# Shaping a nanobody against an FHA domain

The target is an FHA (forkhead-associated) domain-containing protein from Selenomonadaceae, possibly just one domain of it.

Target sequence: MPIMEKQHFGKVQIVEGLDKGMKVEVGSKRINIGRRESNELPLTDMNTSRLHAYVIYEEGNHVLHDAKSLNGTYVNGHRITRKILCSGDRIKVGNTIILYEVN

Starting nanobody sequence: QVQLQESGGGLVQAGDSLRLSCTTSGSTSGIERNGWFRQAPGEEREFGASILRSGRTFYADSVKGRFTISRDNAKNTVYLQMNSLKAEDTAVYYCAAIEEIEYYGGTIIIYWGQGTQVTVSS

The two are predicted to dock like this:
């Protein structure tokens, strides 16, 4: 196998909430989302769990999982436990809205 | 309690640099994150930069590469170095300190400074 550099296939950007403007590139690395400081996308939103949701790269897709959050994870207004993300999806955790986009 | 005092704002020309300072006083042991936010007239307050207790930093896309957040723990001071300033950087800049209290599963308290005006003329 050649040495695979992580490629940035997309981004998650906070578009609503106190952390609005914060952005993390999304490639093959798991992206943890929530209040915990060690998360890849650490939120200041008190209505989120410390580990609220995460994104993994799986078979060419970014897949969002709810991590048994207290308040749930929503995509485009619908509560989910697992969802294959499409470019333009709006993810709601607590009072924070995150836009997923493919580069 | 925690009190924040910003300084270093002012009127500058596009392309100039400014360094903002935010000194924290009071009980600082619970502060896990520091940040700079900004609010232009008629706009919502928006994230600019943050620095975590670990030293990790985050930047809004609009300032990445131009702004640098740093912290001097001995002085309880957080800095925002702003280079290559643009007219759209004009805003009131607020520093913030975020405390997490582990009691009852963790509660976040956000302390805000009073704000310092940065105006960038073209």
């Amino acid at each position: 196998m050649p040495i695979m550099e992580k490629q940035h296939f997309g981004k998650v950007q906070i578009v609503e909430g106190l952390d609005k403007g914060m952005k993390v590139e999304v490639g093959s690395k798991r992206i943890n989302i929530g209040r915990r400081e060690s998360n890849e996308l650490p939120l200041t939103d008190m209505n989120t769990s410390r580990l609220h949701a995460y994104v993994i790269y799986e078979e060419g897709n970014h897949v969002l999982h709810d991590a048994k959050s207290l308040n749930g994870t929503y995509v485009n207004g619908h509560r989910i436990t697992r969802k294959i993300l499409c470019s333009g999806d709006r993810i709601k955790v607590g009072n924070t809205i995150i836009l997923y986009e493919v580069n | 309690q925690v009190q924040l005092q910003e300084s270093g704002g002012g009127l500058v020309q596009a392309g100039d640099s400014l360094r903002l300072s935010c000194t924290t006083s009071g009980s600082t042991s619970g502060i896990e994150r520091n940040g700079w936010f900004r609010q232009a007239p008629g706009e919502e307050r928006e994230f600019g930069a943050s620095i975590l207790r670990s030293g990790r930093t985050f930047y809004a896309d609009s300032v990445k590469g131009r702004f640098t957040i740093s912290r001097d723990n001995a002085k309880n001071t957080v800095y925002l170095q702003m280079n290559s300033l643009k007219a759209e950087d004009t805003a009131v800049y607020y520093c913030a300190a975020i405390e997490e209290i582990e009691y009852y599963g963790g509660t976040i308290i956000i302390y805000w400074g009073q704000g310092t005006q940065v105006t960038v003329s073209s």

The site combines strand residues, including Gly21 to Val24, with loop residues at Leu18 to Lys20 and between Arg35 and Arg50. Each chain is numbered sequentially, without an antibody numbering scheme. All structures and binding outcomes here are computed, not measured.

## The CDR loops and the target's Arg35 region

Round 1. The binder's Arg33 (CDR1) hydrogen-bonds to the backbone of target Arg35 and Leu43 and rests against Thr44. Its Glu100 (CDR3) forms salt bridges with target Arg35 and Arg50. What follows from proline in place of Arg33 and glutamine in place of Glu100?

Prediction: Computed affinity falls sharply, and no reliable binding pose emerges. Proline cannot donate hydrogen bonds and glutamine has no charge, so either could be responsible.

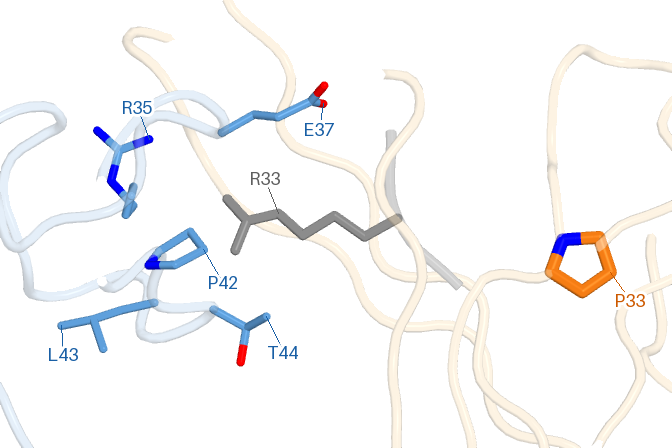
Proline in place of Arg33, overlaid on the earlier pose near Arg35, Leu43 and Thr44, with the old side chain gray, the new one orange and target residues blue. Dashes in these pictures mark polar contacts in a single prediction; the text follows the consensus of the predictions, so the two can differ.

Round 2. The binder's Arg53 (CDR2) grazes target Glu37, and the backbone of its Gly105 (CDR3) hydrogen-bonds to target Arg35. How do proline in place of Arg53 and arginine in place of Gly105 fare?

Prediction: Predicted binding is greatly reduced, with no dependable pose. Proline may distort CDR2, or arginine may reshape CDR3 beside a positive patch; the effects cannot be separated.

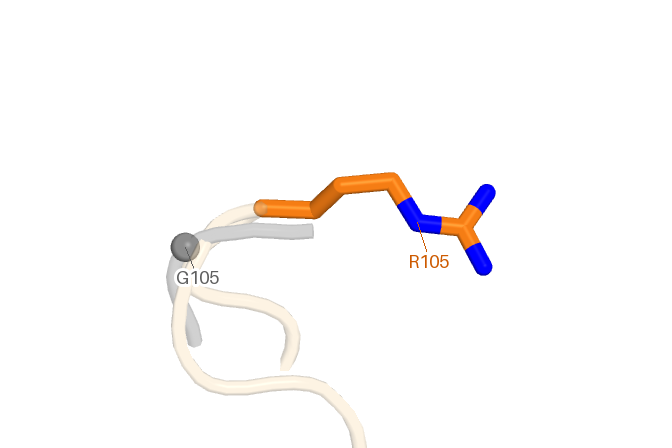
Arginine in place of Gly105, with no target residue close enough to draw.

Round 3. What about tyrosine in place of the binder's Arg53, at the fringe of target Glu37?

Prediction: The mutation is predicted to be neutral and is not kept. Tyr53 makes a backbone hydrogen bond with Glu37, while the binder's Glu100 loses its salt bridge to target Arg35. Gain and loss may cancel.

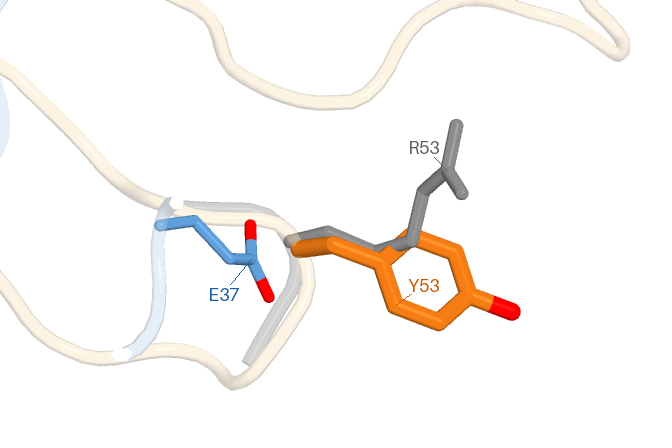
Tyrosine in place of Arg53, beside target Glu37.

Round 4. The binder's Arg33 bonds to the target backbone, while its Tyr59 (CDR2) only brushes target Gly21 and Lys23. What comes of asparagine in place of Arg33 and tryptophan in place of Tyr59?

Prediction: The pair comes out far behind in the prediction, without a credible pose. Asparagine may be too short to reach the backbone, though tryptophan could share the blame.

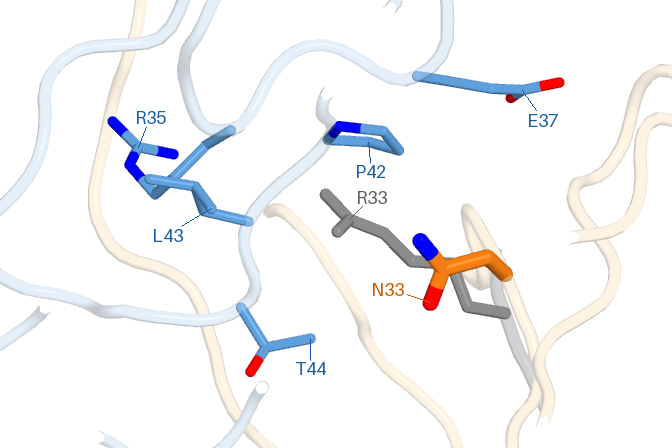
Asparagine in place of Arg33, with target Arg35, Leu43 and Thr44.

Round 5. The binder's Glu100 pairs with target Arg35 and Arg50. What does aspartate in place of Glu100 do?

Prediction: Predicted affinity rises, and this becomes the best design so far. Asp100 retains the salt bridge to Arg35 but not to Arg50, and the binder's framework Asp61 gains a hydrogen bond to target Gln13. A shorter acid may supply the charge with less flexibility to lose on binding.

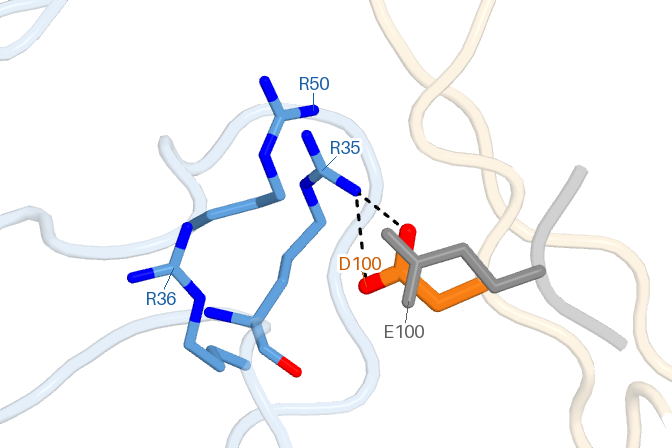
Aspartate in place of Glu100, near target Arg35 and Arg50.

Round 6. The binder's Arg33 now hydrogen-bonds to the backbone of target Arg35, Pro42 and Leu43. What is the effect of aspartate in place of Arg33?

Prediction: This is predicted to be strongly deleterious, leaving no trustworthy pose. Backbone carbonyls are the likely partners of arginine here, and a short, negative side chain has no hydrogen to offer them.

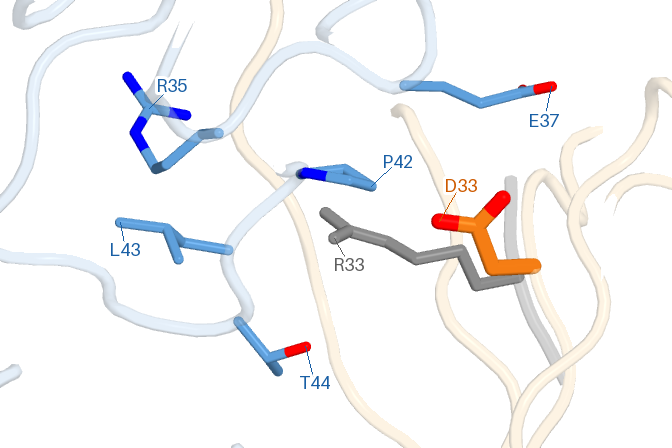
Aspartate in place of Arg33, overlaid on the earlier pose near target Arg35, Pro42 and Leu43.

Round 7. The binder's Asp100 forms a salt bridge with target Arg35. How does threonine in place of Asp100 compare?

Prediction: Predicted binding is reduced, so aspartate stays. Thr100 merely skims target Arg50, although the binder's Arg33 regains contact with target Thr44. The missing negative charge probably explains the decline.

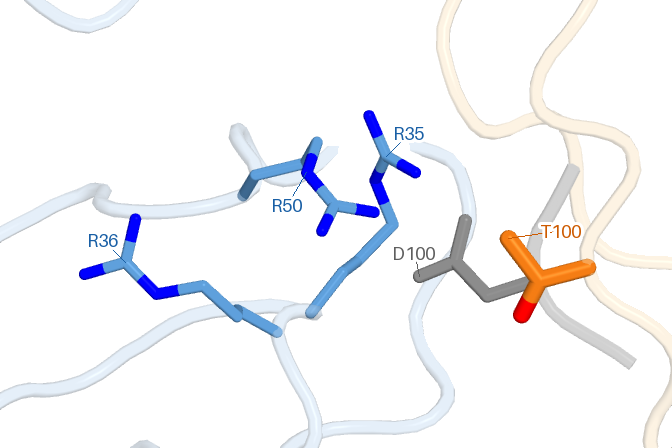
Threonine in place of Asp100, near target Arg35 and Arg50.

Round 8. What happens with leucine in place of the binder's Arg33, which bonds to the backbone of target Arg35, Pro42 and Leu43?

Prediction: Computed affinity falls steeply, and the pose becomes uncertain. Hydrophobic bulk apparently cannot substitute for a long hydrogen-bond donor, a reading that fits all the replacements at this position.

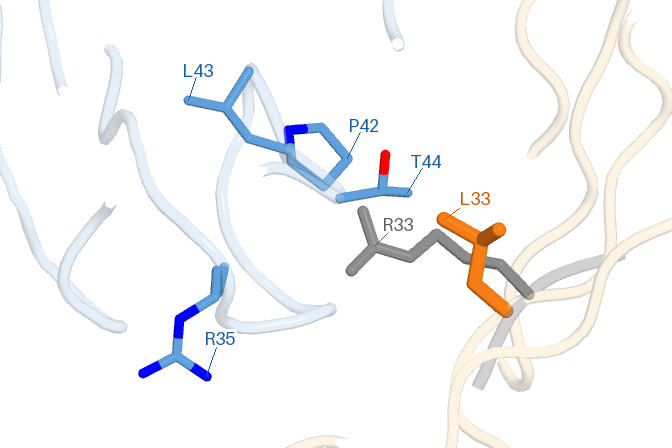
Leucine in place of Arg33, with target Arg35, Pro42 and Leu43.

## Contacts around the target's Met22 and Thr44

Round 9. The binder's Phe58 (CDR2) lies against target Met22 and Pro42, and its Ile108 (CDR3) against Arg35, Thr44, Asp45 and Met46. What results from leucine in place of Phe58 and leucine in place of Ile108?

Prediction: Predicted binding is improved, and both mutations join Asp100 in the best design so far. Each leucine keeps its predecessor's partners. The binder's Phe47 and Asp61 gain backbone-to-backbone hydrogen bonds with target Lys20 and Gly21 respectively, while Asp61 loses its bond to Gln13. The surfaces may fit more closely, but neither mutation can be credited individually.

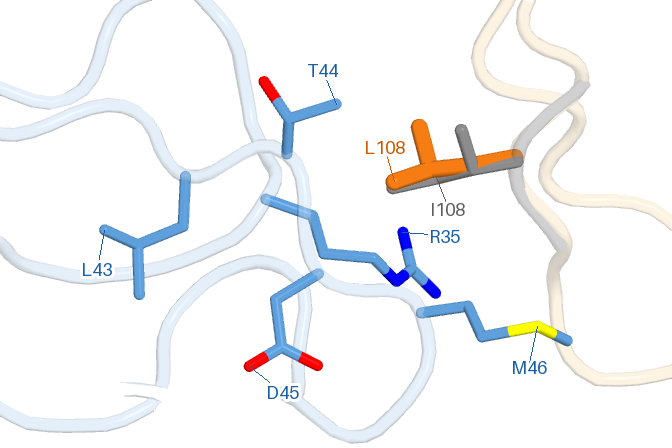
Leucine in place of Ile108, with target Arg35, Thr44, Asp45 and Met46.

Round 10. The binder's Ile110 (CDR3) sits against target Thr44. What does tryptophan in place of Ile110 bring?

Prediction: The variant lands far behind in the prediction, with no convincing pose. The large ring may crowd this spot or displace CDR3.

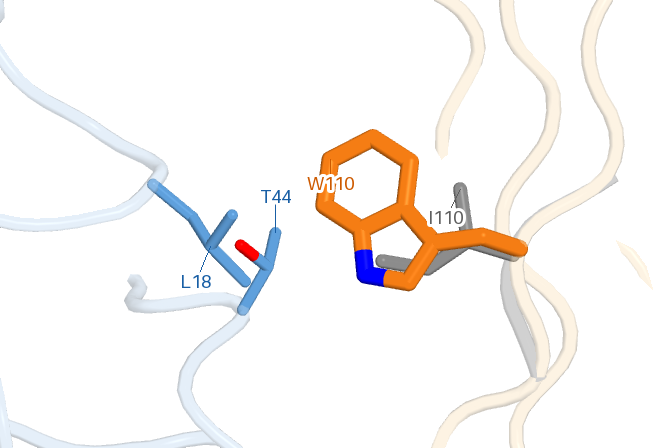
Tryptophan in place of Ile110, near target Leu18 and Thr44.

## Charged side chains facing the target's loops

Round 11. The binder's Glu32 (CDR1) touches target Glu37. How does aspartate in place of Glu32 perform?

Prediction: The mutation is predicted to be beneficial and enters the best design so far. Asp32 still touches Glu37, and the binder's Phe47 loses its backbone bond to target Lys20. These contacts do not explain the gain, though a shorter acid might ease repulsion from Glu37.

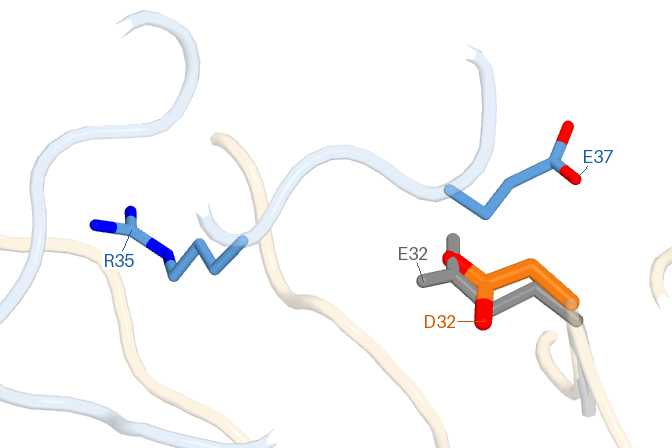
Aspartate in place of Glu32, near target Arg35 and Glu37.

Round 12. The binder's Asp100 now lies against target Arg35 and Arg50, forming salt bridges with both, while its Thr107 (CDR3) lightly touches Arg35 and Met46. What about glutamate in place of Asp100 and phenylalanine in place of Thr107?

Prediction: Predicted affinity falls, and neither is kept. Glu100 preserves the salt bridges but packs only against Arg50, and Phe107 meets Met46. The binder's Phe47 shifts its backbone bond from target Leu18 to Lys20. The result agrees with round 5's preference for aspartate, although phenylalanine may contribute.

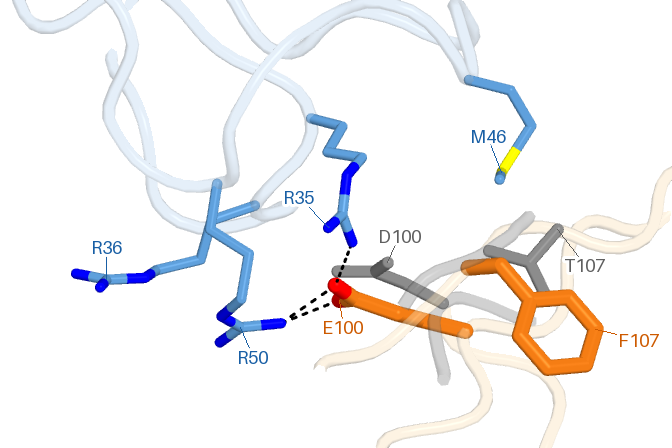
Glutamate in place of Asp100 and phenylalanine in place of Thr107, with target Arg35, Met46 and Arg50.

## CDR2 and its neighbors on the target

Round 13. The binder's Arg56 hydrogen-bonds to the backbone of target Asn39 and Glu40 and leans against Glu40. What follows from aspartate in place of Arg56?

Prediction: Predicted binding is reduced. Asp56 makes no lasting contact, though the binder's Glu46 now touches target Lys20. Aspartate probably suffers from lacking donors and from sharing Glu40's charge.

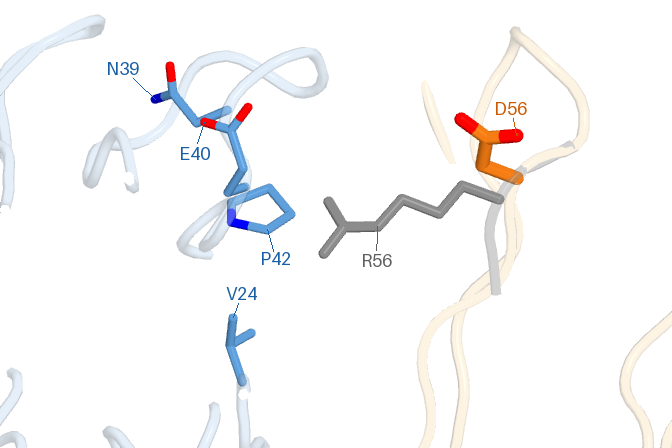
Aspartate in place of Arg56, near target Asn39 and Glu40.

Round 14. The binder's Leu58 covers target Met22 and Pro42. How does serine in place of Leu58 fare?

Prediction: Computed affinity falls a long way. Ser58 has no stable partner, and the binder's Arg56 stops packing against target Glu40. Small, polar serine likely leaves exposed a hydrophobic patch that leucine or phenylalanine can cover.

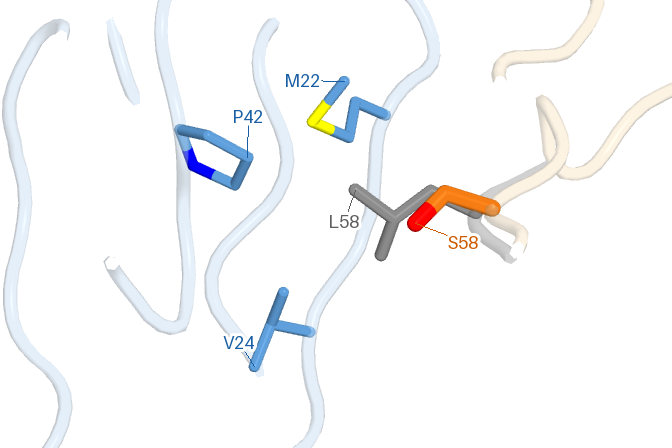
Serine in place of Leu58, with target Met22, Val24 and Pro42.

Round 15. The binder's Ser54 makes glancing contact with target Glu37. What is the effect of glycine in place of Ser54?

Prediction: Predicted binding is essentially unchanged, and serine stays. Gly54 has no consistent target contact, suggesting that the hydroxyl contributes little.

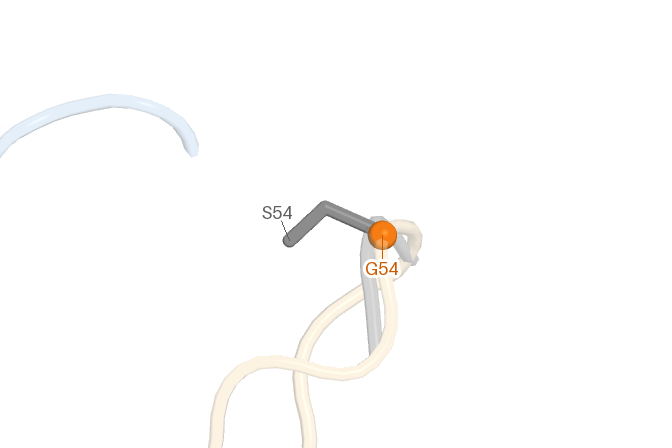
Glycine in place of Ser54, with no target residue close enough to draw.

Round 16. The binder's Tyr59 skirts target Gly21, Met22 and Lys23. What does histidine in place of Tyr59 do?

Prediction: It comes out about level in the prediction and is not adopted. His59 holds no persistent contact, while the binder's Phe47 regains its backbone bond to target Lys20. This side chain appears peripheral.

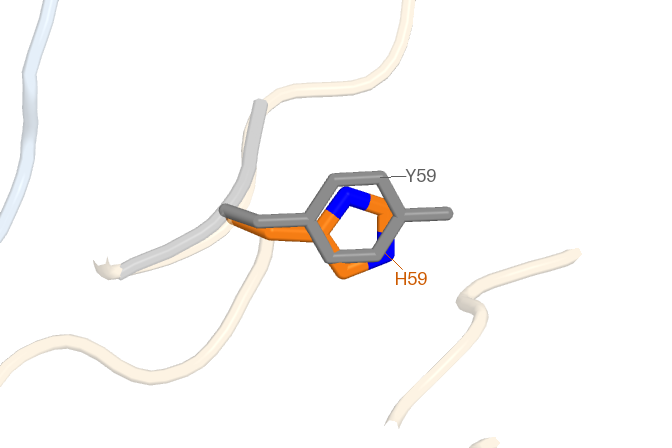
Histidine in place of Tyr59, with no target residue close enough to draw.

## The whole interface

The best design overall comes from round 11 and carries Asp32, Leu58, Asp100 and Leu108. Its predicted binding is far better than the starting nanobody's, and its interface is modelled with confidence.

Final nanobody sequence: QVQLQESGGGLVQAGDSLRLSCTTSGSTSGIDRNGWFRQAPGEEREFGASILRSGRTLYADSVKGRFTISRDNAKNTVYLQMNSLKAEDTAVYYCAAIEDIEYYGGTLIIYWGQGTQVTVSS

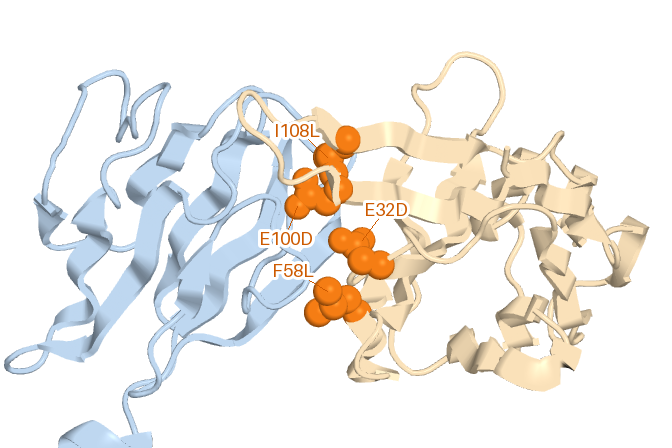
The final complex, with the target pale blue, the binder pale orange and the mutated side chains as orange spheres.

The predictions favor arginine at binder positions 33 and 56, where long donors reach the target's loop backbone. They favor a short acid at 100, facing target Arg35 and Arg50, and aspartate over glutamate at 32, beside target Glu37.

They also favor moderate hydrophobic side chains: leucine at binder position 58 over target Met22 and Pro42, with leucine at 108 and isoleucine at 110 around target Thr44. The leucines are supported as a pair. The binder's Glu102, paired with target Arg50, and its framework Phe37, Phe47, Asp61 and Trp112, along the target's Leu18 to Lys23, also line the interface but are never varied.

Binder positions 53, 54 and 59 tolerate tyrosine, glycine and histidine respectively, without predicted gain. The predictions weigh against replacing Arg33, reversing the charge at 56, removing it at 100, putting a small polar residue at 58, or adding a bulky ring at 110.